The target is the DUF1684 domain-containing protein from Halanaeroarchaeum sulfurireducens.

Target sequence: MPESDFDESAWRERVREYRSEKDAFLATDPDSPIPEDDRDAFDGLPYFSLDTKARVVARLQWVQDPETVELPANRGPGIEYERVGTLGFSYGGDHHVLTAYRAPSADELLVPFRDATSGDETAKTGRYVTMSVDDVETGADVALDFNLAYHPFCVYDDDYVSALPPENNELAVAIRAGERL

Starting minibinder: MSEKAKEALRKIKEIAEEYDDPAGYAKAFQLIQLLRRKGMDPEDAEEILDAFYDFAEENGIDADDFISKASLIQFKVTEESKKFMKKFLDKYAQ

Folding the sequences together gives this model.
Amino acid sequence: MPESDFDESAWRERVREYRSEKDAFLATDPDSPIPEDDRDAFDGLPYFSLDTKARVVARLQWVQDPETVELPANRGPGIEYERVGTLGFSYGGDHHVLTAYRAPSADELLVPFRDATSGDETAKTGRYVTMSVDDVETGADVALDFNLAYHPFCVYDDDYVSALPPENNELAVAIRAGERL
Amino acid sequence: MSEKAKEALRKIKEIAEEYDDPAGYAKAFQLIQLLRRKGMDPEDAEEILDAFYDFAEENGIDADDFISKASLIQFKVTEESKKFMKKFLDKYAQ
């Protein structure tokens, strides 16, 4: 959600609140992807420092008549998703495009990606950004906030089947924002 | 169950069994949920879903809870969910 009156202080507070709530969920919820035996030792997820430049304005283009595709998975057969659009944005002086997906029953977009940190500062699986885009027309600008990037659950427990970024969603640039190792 | 529904389940069972891994049965469940979107007649797809709910009840499984936890974004694979799905497919994919 791009805004001409972006309030950095409010954004920092909101992200920190979200991360705190997520850490509480991971530590205590029965549905947490953290294995039950490891939850007592869980002390919060590591993150890169918040970076306003990693909150980009992306041009959203919807795909007409989306089709179901298989994304690769960490284990087993590929996972069915709808390929619903693309997000074009500038970062680090270059233009990038990521394909956006949606699970068939989900309301939110899933943007799986790898970047130059993958397999080093972040998991080799890549990461996701999840986006809510309500009543957005094709060609509109939306906020794509890599500070909200997170690891698939299979990073915490390989009994999870998680979708992995397709080859077309590999960025040559390092996105040092969001969840890390 | 109609012959078209049984044929769909036979194909899904083959996919699940190709992977000697519980994740194959998670895929099978995903495909069952997608039958209408993939072009199956609504009555045939509903027949399969009804059978799934009946089978879950017969086996003491909360079908809504199973569906919630097996939903599509990220799915935890357990030996219990594998066994349940295998029994379902063995019964109805004949």

All structures and binding effects here are model predictions, so experiments might show something different.

The first candidate carries Q30K, L72V and Q74M, which, from what the model says, likely diminish binding greatly. In the starting binder, Q30 on helix 2 hydrogen-bonds to the backbone of target E80. Q74, on the binder's strand, lies against target Y128 and P152 and hydrogen-bonds to target S162 and the F153 backbone. Methionine cannot replace those polar bonds, a plausible cost, but the candidate has no reliable modelled placement to check. The starting design remains the current lead.

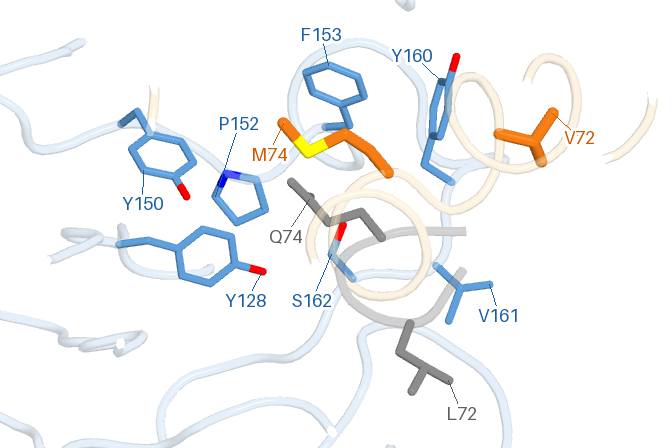
Q74M and L72V near target Y128, F153 and S162, with old side chains gray, new ones orange and target residues blue. The close-ups each come from a single predicted structure, whose polar contacts are dashed; a bond that most other predictions lack is treated as absent in the text.

The sequence containing K27N, R37L, F75L and K76E is predicted to bind more loosely. Binder K27, R37 and K76 form salt bridges with an acidic target surface: K27 with E70 and E80, R37 with E82, and K76 with D157. Removing or reversing these charges may weaken the attraction, although the new arrangement is uncertain. The changes are dropped.

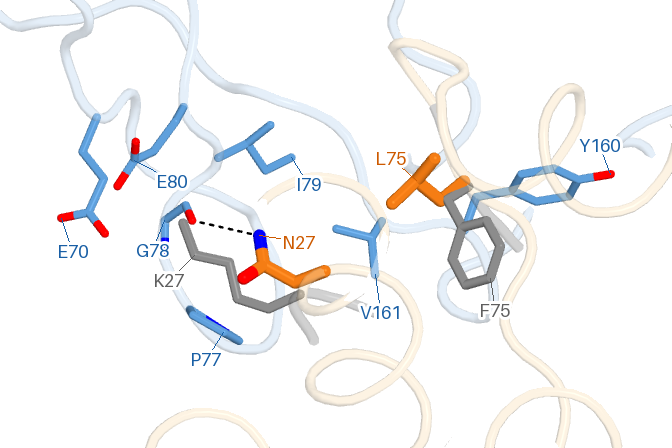
K27N and F75L with target E70, E80 and V161.

With K27I, L31R and Q33L in place, predicted binding rises sharply. I27 trades lysine's salt bridges for packing against target P77, I79 and V161, a nonpolar patch suited to isoleucine. One helical turn away, R31 goes beyond leucine's contact with target E80, taking over the bridge to target E70 and the hydrogen bond to the G78 backbone. Binder position 33 makes no lasting contact either way. The gain may come from dividing nonpolar and charged roles between better-placed residues. This candidate becomes the current lead.

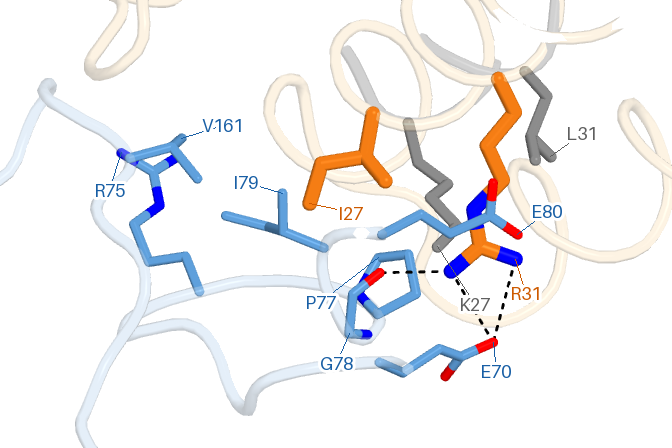
K27I and L31R with target E70, P77, I79 and V161.

The Y19L, P22E, A23P and K76R form of the binder is expected to grip the target far less tightly. L19 keeps tyrosine's contact with target P77 but loses G76, and binder D21 loses its salt bridge to target R75. R76 adds hydrogen bonds but approaches the like charge of target R39. Either disturbed packing around the target's R75–P77 loop or charge repulsion could contribute. The current lead stays.

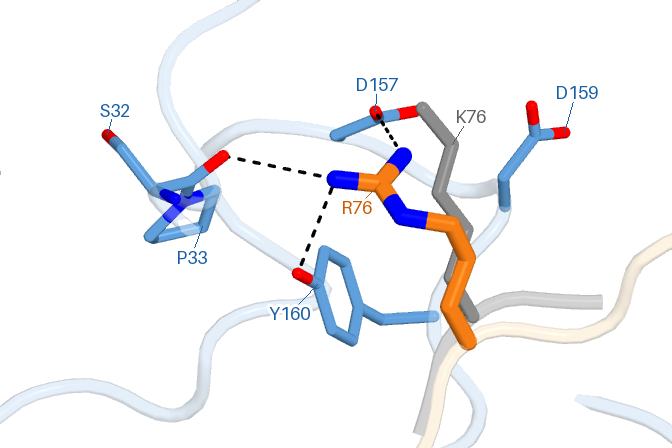
K76R with target S32, D157 and Y160.

Following Y19I, I27N and K76Q, the binder is predicted to bind much less tightly. I19 preserves tyrosine's contacts. N27 gains a hydrogen bond to the target G78 backbone but leaves target I79 and V161, while Q76 gives up the salt bridge to target D157. The new bond seems a poor exchange for nonpolar packing and charge pairing, and none of the changes is kept.

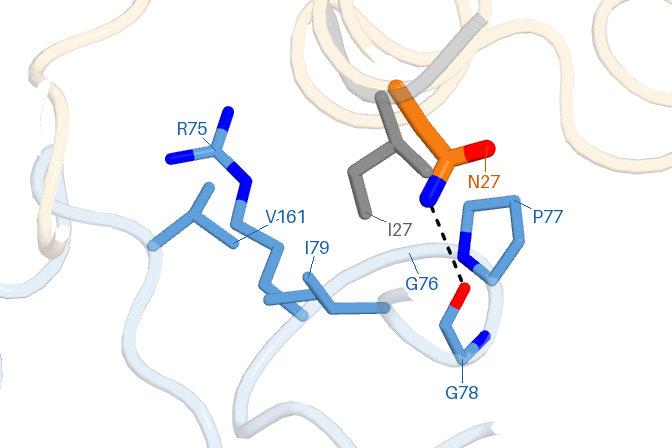
I27N with target P77, G78, I79 and V161.

For this binder, L34I, R37I, Q74F and K76W greatly hinder modelled binding. Phenylalanine lacks the polar group through which binder Q74 bonds to target F153 and S162, and tryptophan cannot form a salt bridge with target D157. These are only possible causes, since the model cannot place the candidate with confidence. The current lead is unchanged.

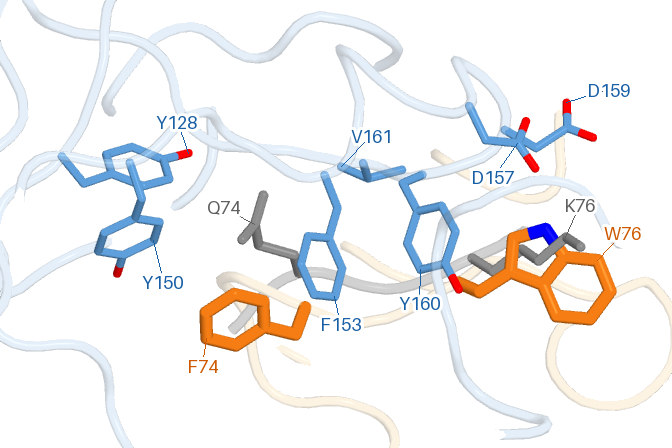
Q74F and K76W with target F153, D157 and Y160.

According to the model, L34M, I73A, Q74D and F75H likely enhance binding. Flexible M34 extends leucine's contact with target P104 to T68, E80 and Y81. Where binder I73 only grazed the surface, A73 rests against target L110 and Y128 and pairs its backbone with target A163. D74 retains the hydrogen bonds to target F153 and S162, and H75 the backbone pairing with target V161. Broader helix packing and a better-seated loop may both help. All four changes enter the current lead.

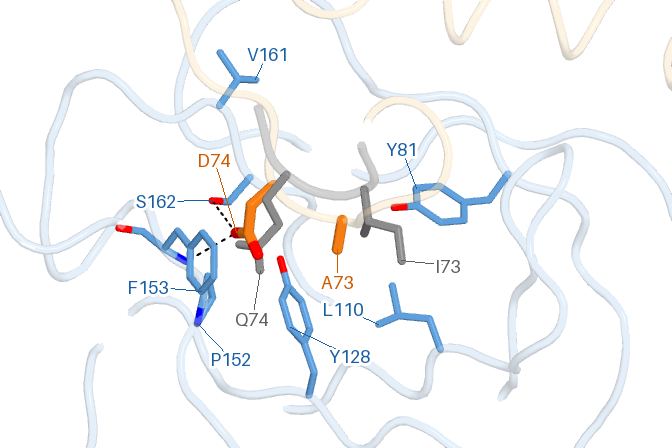
Q74D and I73A with target L110, Y128, F153 and S162.

The sequence containing G24A, Q30H, R37A and L72G is computed to bind more tightly. A24 supplies a methyl group against target P77. H30 keeps glutamine's bond to the target E80 backbone and adds packing on target I79, E80 and Y81. The backbones of binder G72 and A73 now hydrogen-bond to target Y81, perhaps because glycine lets the loop adjust. Together these gains appear to outweigh losing R37's salt bridge to target E82, and the candidate becomes the current lead.

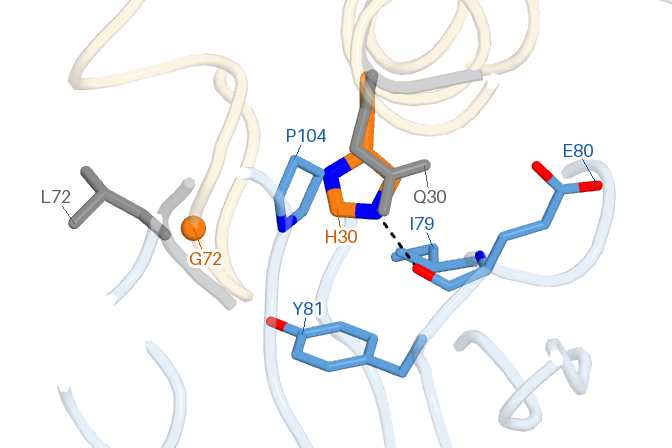
Q30H and L72G with target I79, E80, Y81 and P104.

With P22G, A37I and K76R in place, predicted binding stays about level. Binder position 22 has little contact to lose, and I37 adds packing on target P104. R76 hydrogen-bonds to target S32 and Y160 but again nears target R39, so gains and costs may cancel. This hints that K76R was not the main problem in its earlier combination. The current lead is retained.

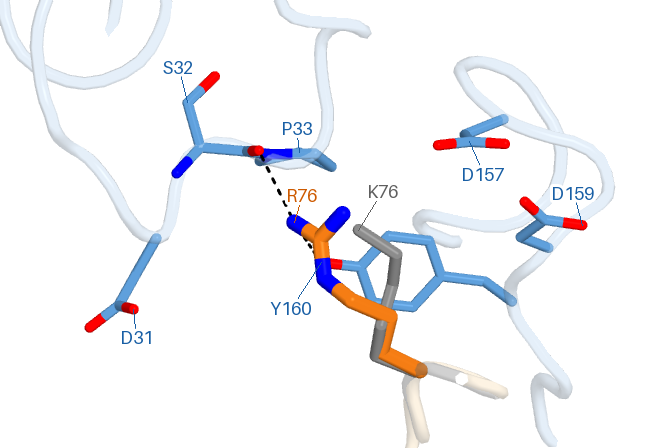
K76R with target S32, D157 and Y160.

The A24S, K69G, S71V and A73R form grips the target far less tightly in the model. S24 still touches target P77, and R73 adds a hydrogen bond to target Y150. However, G69 removes the salt bridge to target D31 and may loosen the binder's helix 4, as glycine often does. Placing arginine's charge beside target L110 could also be costly. The candidate is set aside.

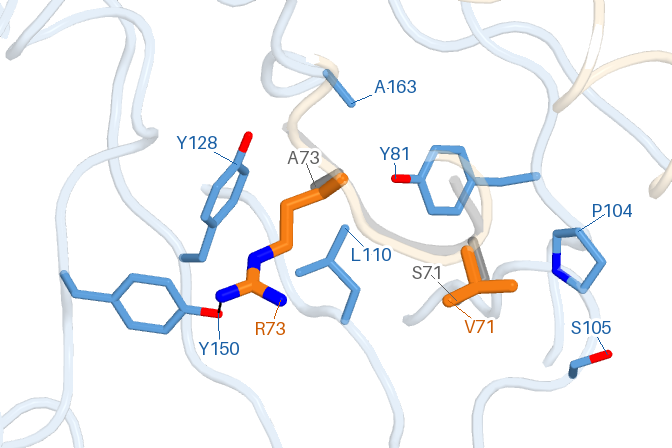
A73R and S71V with target L110, Y128 and Y150.

Following H30Y, R31Y and H75I, the binder is expected to bind much less tightly. Y30 loses histidine's packing on target Y81 and P104. Y31 still bonds to the target G78 backbone but, being neutral, forfeits the salt bridges to target E70 and E80. Since I75 preserves the strand pairing, the helix changes offer the clearer explanation. The current lead stands.

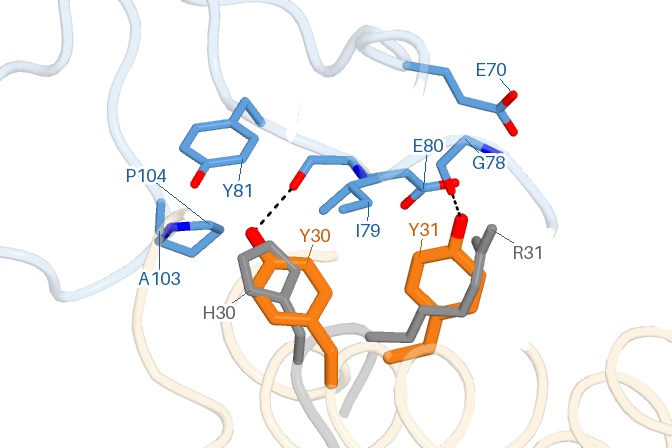
H30Y and R31Y with target E70, E80, Y81 and P104.

For this binder, D21Q, A23H, A24I and H75E are predicted to hinder binding severely. Q21 loses the salt bridge to target R75. H23 and I24 reach only the partners that alanine already touched, and binder Y19 slips off target G76, suggesting crowding at that loop. E75 keeps its backbone bond but brings negative charge toward an acidic target. Nothing is carried forward.

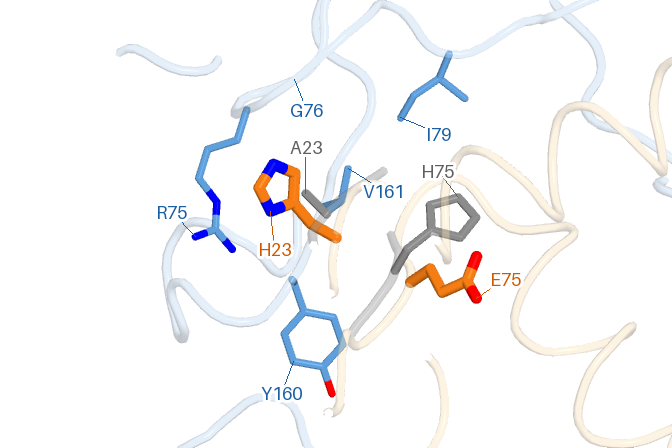
A23H and H75E with target R75, I79 and V161.

From what the model says, I27S, H75F and V77L likely diminish binding by a wide margin. F75 adds packing on target I79 and V161, and L77 on target R75 and V161. Small, polar S27, however, only brushes the patch that isoleucine covered. As with the earlier asparagine, uncovering this patch may cost more than the added contacts repay. The current lead holds.

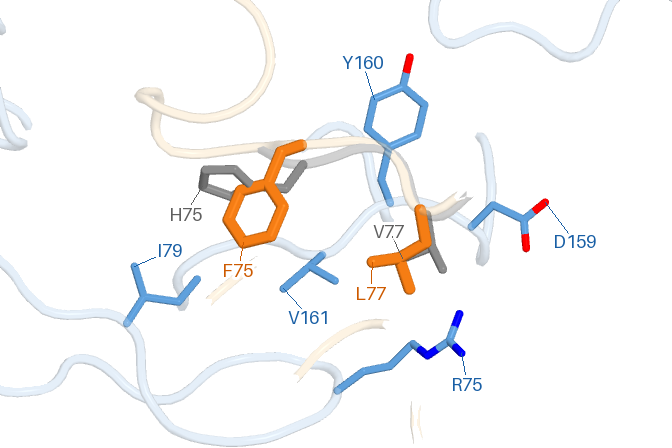
V77L and H75F with target R75, I79 and V161.

The sequence containing R31L, A73I, D74H and H75F is modelled as binding far more loosely. I73, H74 and F75 each add packing, on target Y81, Y128 and I79 respectively. L31 still touches target E80 but loses arginine's salt bridges and its bond to target G78. Like the candidate with R31Y, this suggests that binder position 31 needs its charge, though neither isolates the effect. These changes are discarded.

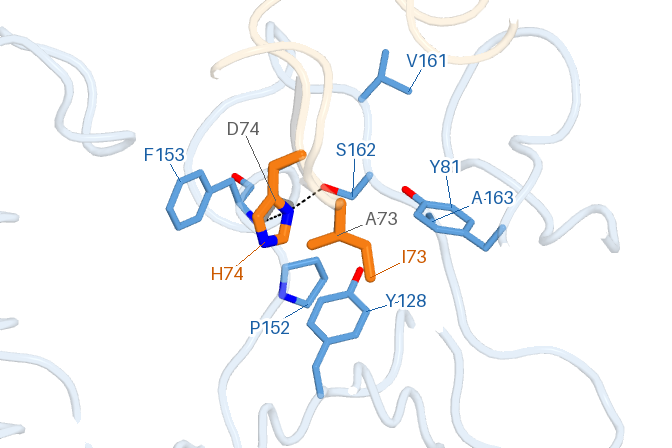
D74H and A73I with target Y81, Y128, F153 and S162.

With H30Y, M34T, A37R and K76F in place, computed binding falls steeply. Y30 again loses target Y81 and P104, and the short T34 keeps only target P104 of methionine's partners. R37 restores the salt bridge to target E82, while binder K69 loses its own to target D31. Thinner packing along helix 2 is a likely contributor. The current lead stays.

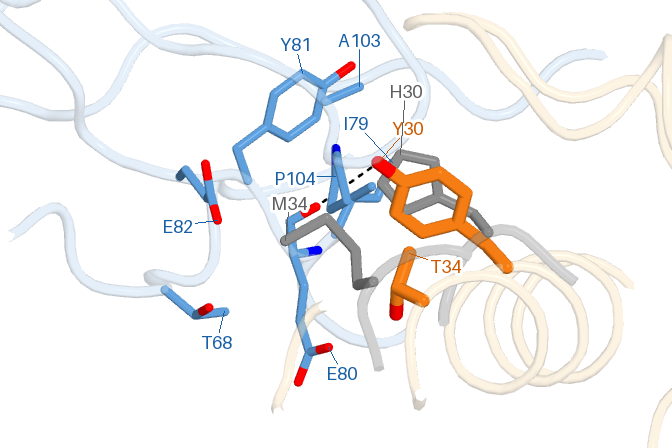
H30Y and M34T with target T68, E80, Y81 and P104.

The L33F, M34F, H75T and K76G form is predicted to grip the target much less tightly. F34 reaches more of the target than methionine does, yet binder H30 loses target Y81 and P104, and F33 scarcely meets P104. The bulky rings may displace their neighbours. G76 also gives up lysine's packing on target Y160 and may make the strand too flexible. The candidate is not adopted.

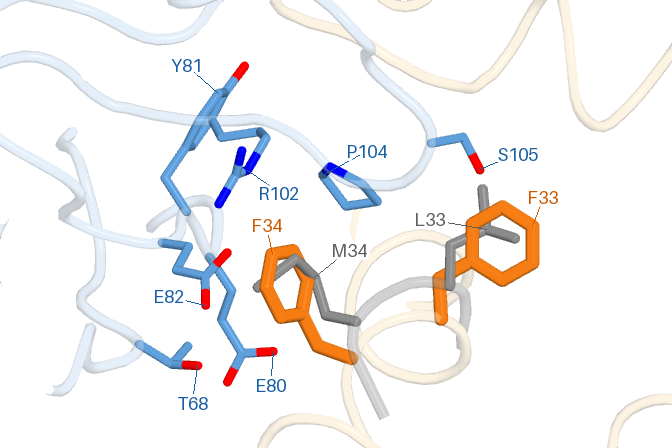
M34F and L33F with target T68, Y81, E82 and P104.

Following Y19N, I27L, K38Q and A73Y, the binder is expected to bind less tightly. L27 covers the same nonpolar patch as isoleucine. N19, however, loses target G76, and Q38 reduces a salt bridge with target E80 to a hydrogen bond. Y73 gains packing and a bond to target E108 but loses the backbone bonds to target Y81 and A163. Any of these losses could matter, and the current lead remains.

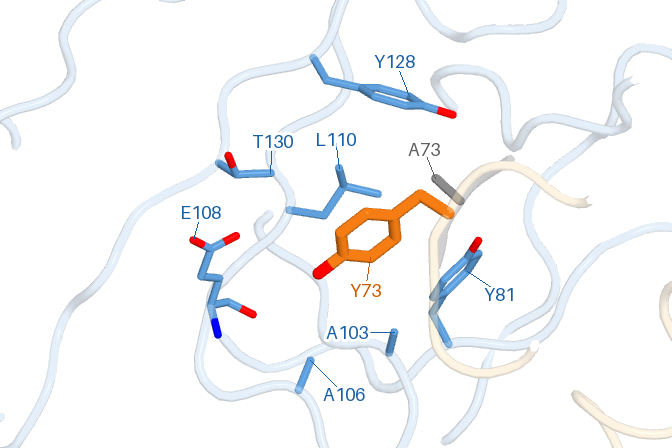
A73Y with target Y81, E108, L110 and Y128.

The best design overall combines G24A, K27I, Q30H, L31R, Q33L, L34M, R37A, L72G, I73A, Q74D and F75H, and is predicted to bind far better than the starting binder.

Final sequence: MSEKAKEALRKIKEIAEEYDDPAAYAIAFHRILMLRAKGMDPEDAEEILDAFYDFAEENGIDADDFISKASGADHKVTEESKKFMKKFLDKYAQ

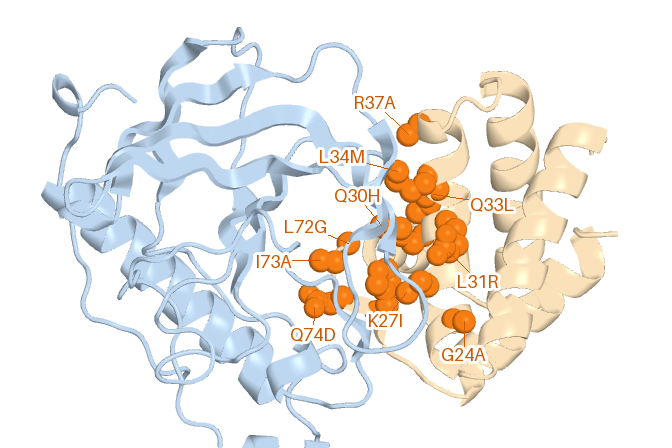
The whole final complex, with the target pale blue, the binder pale orange and side chains that differ from the start as orange spheres.

The predictions favor a binder that holds this target with helix 2 and a short strand, though each position's role is inferred from grouped changes. On the helix, they favor an aliphatic residue at 27 against target P77, I79 and V161, and arginine at 31 beside target E70 and E80. Histidine at 30 and methionine at 34 pack around target Y81 and P104. Small alanines at 23 and 24, together with binder Y19, fit the target's R75–P77 loop, while binder D21, K38 and K69 complement the charges of target R75, E80 and D31.

Leading into the strand, the predictions favor small residues at binder positions 72 and 73, whose backbones can then bond to the target. Position 74 suits a compact hydrogen-bonding side chain facing target F153 and S162. Positions 75 and 77 pair through their backbones with target V161 and D159, and a long basic residue at 76 lies on target Y160. The predictions argue against polar residues at 27, neutral ones at 31, tyrosine at 30 and extra bulk at 73, even when a candidate gains contacts elsewhere.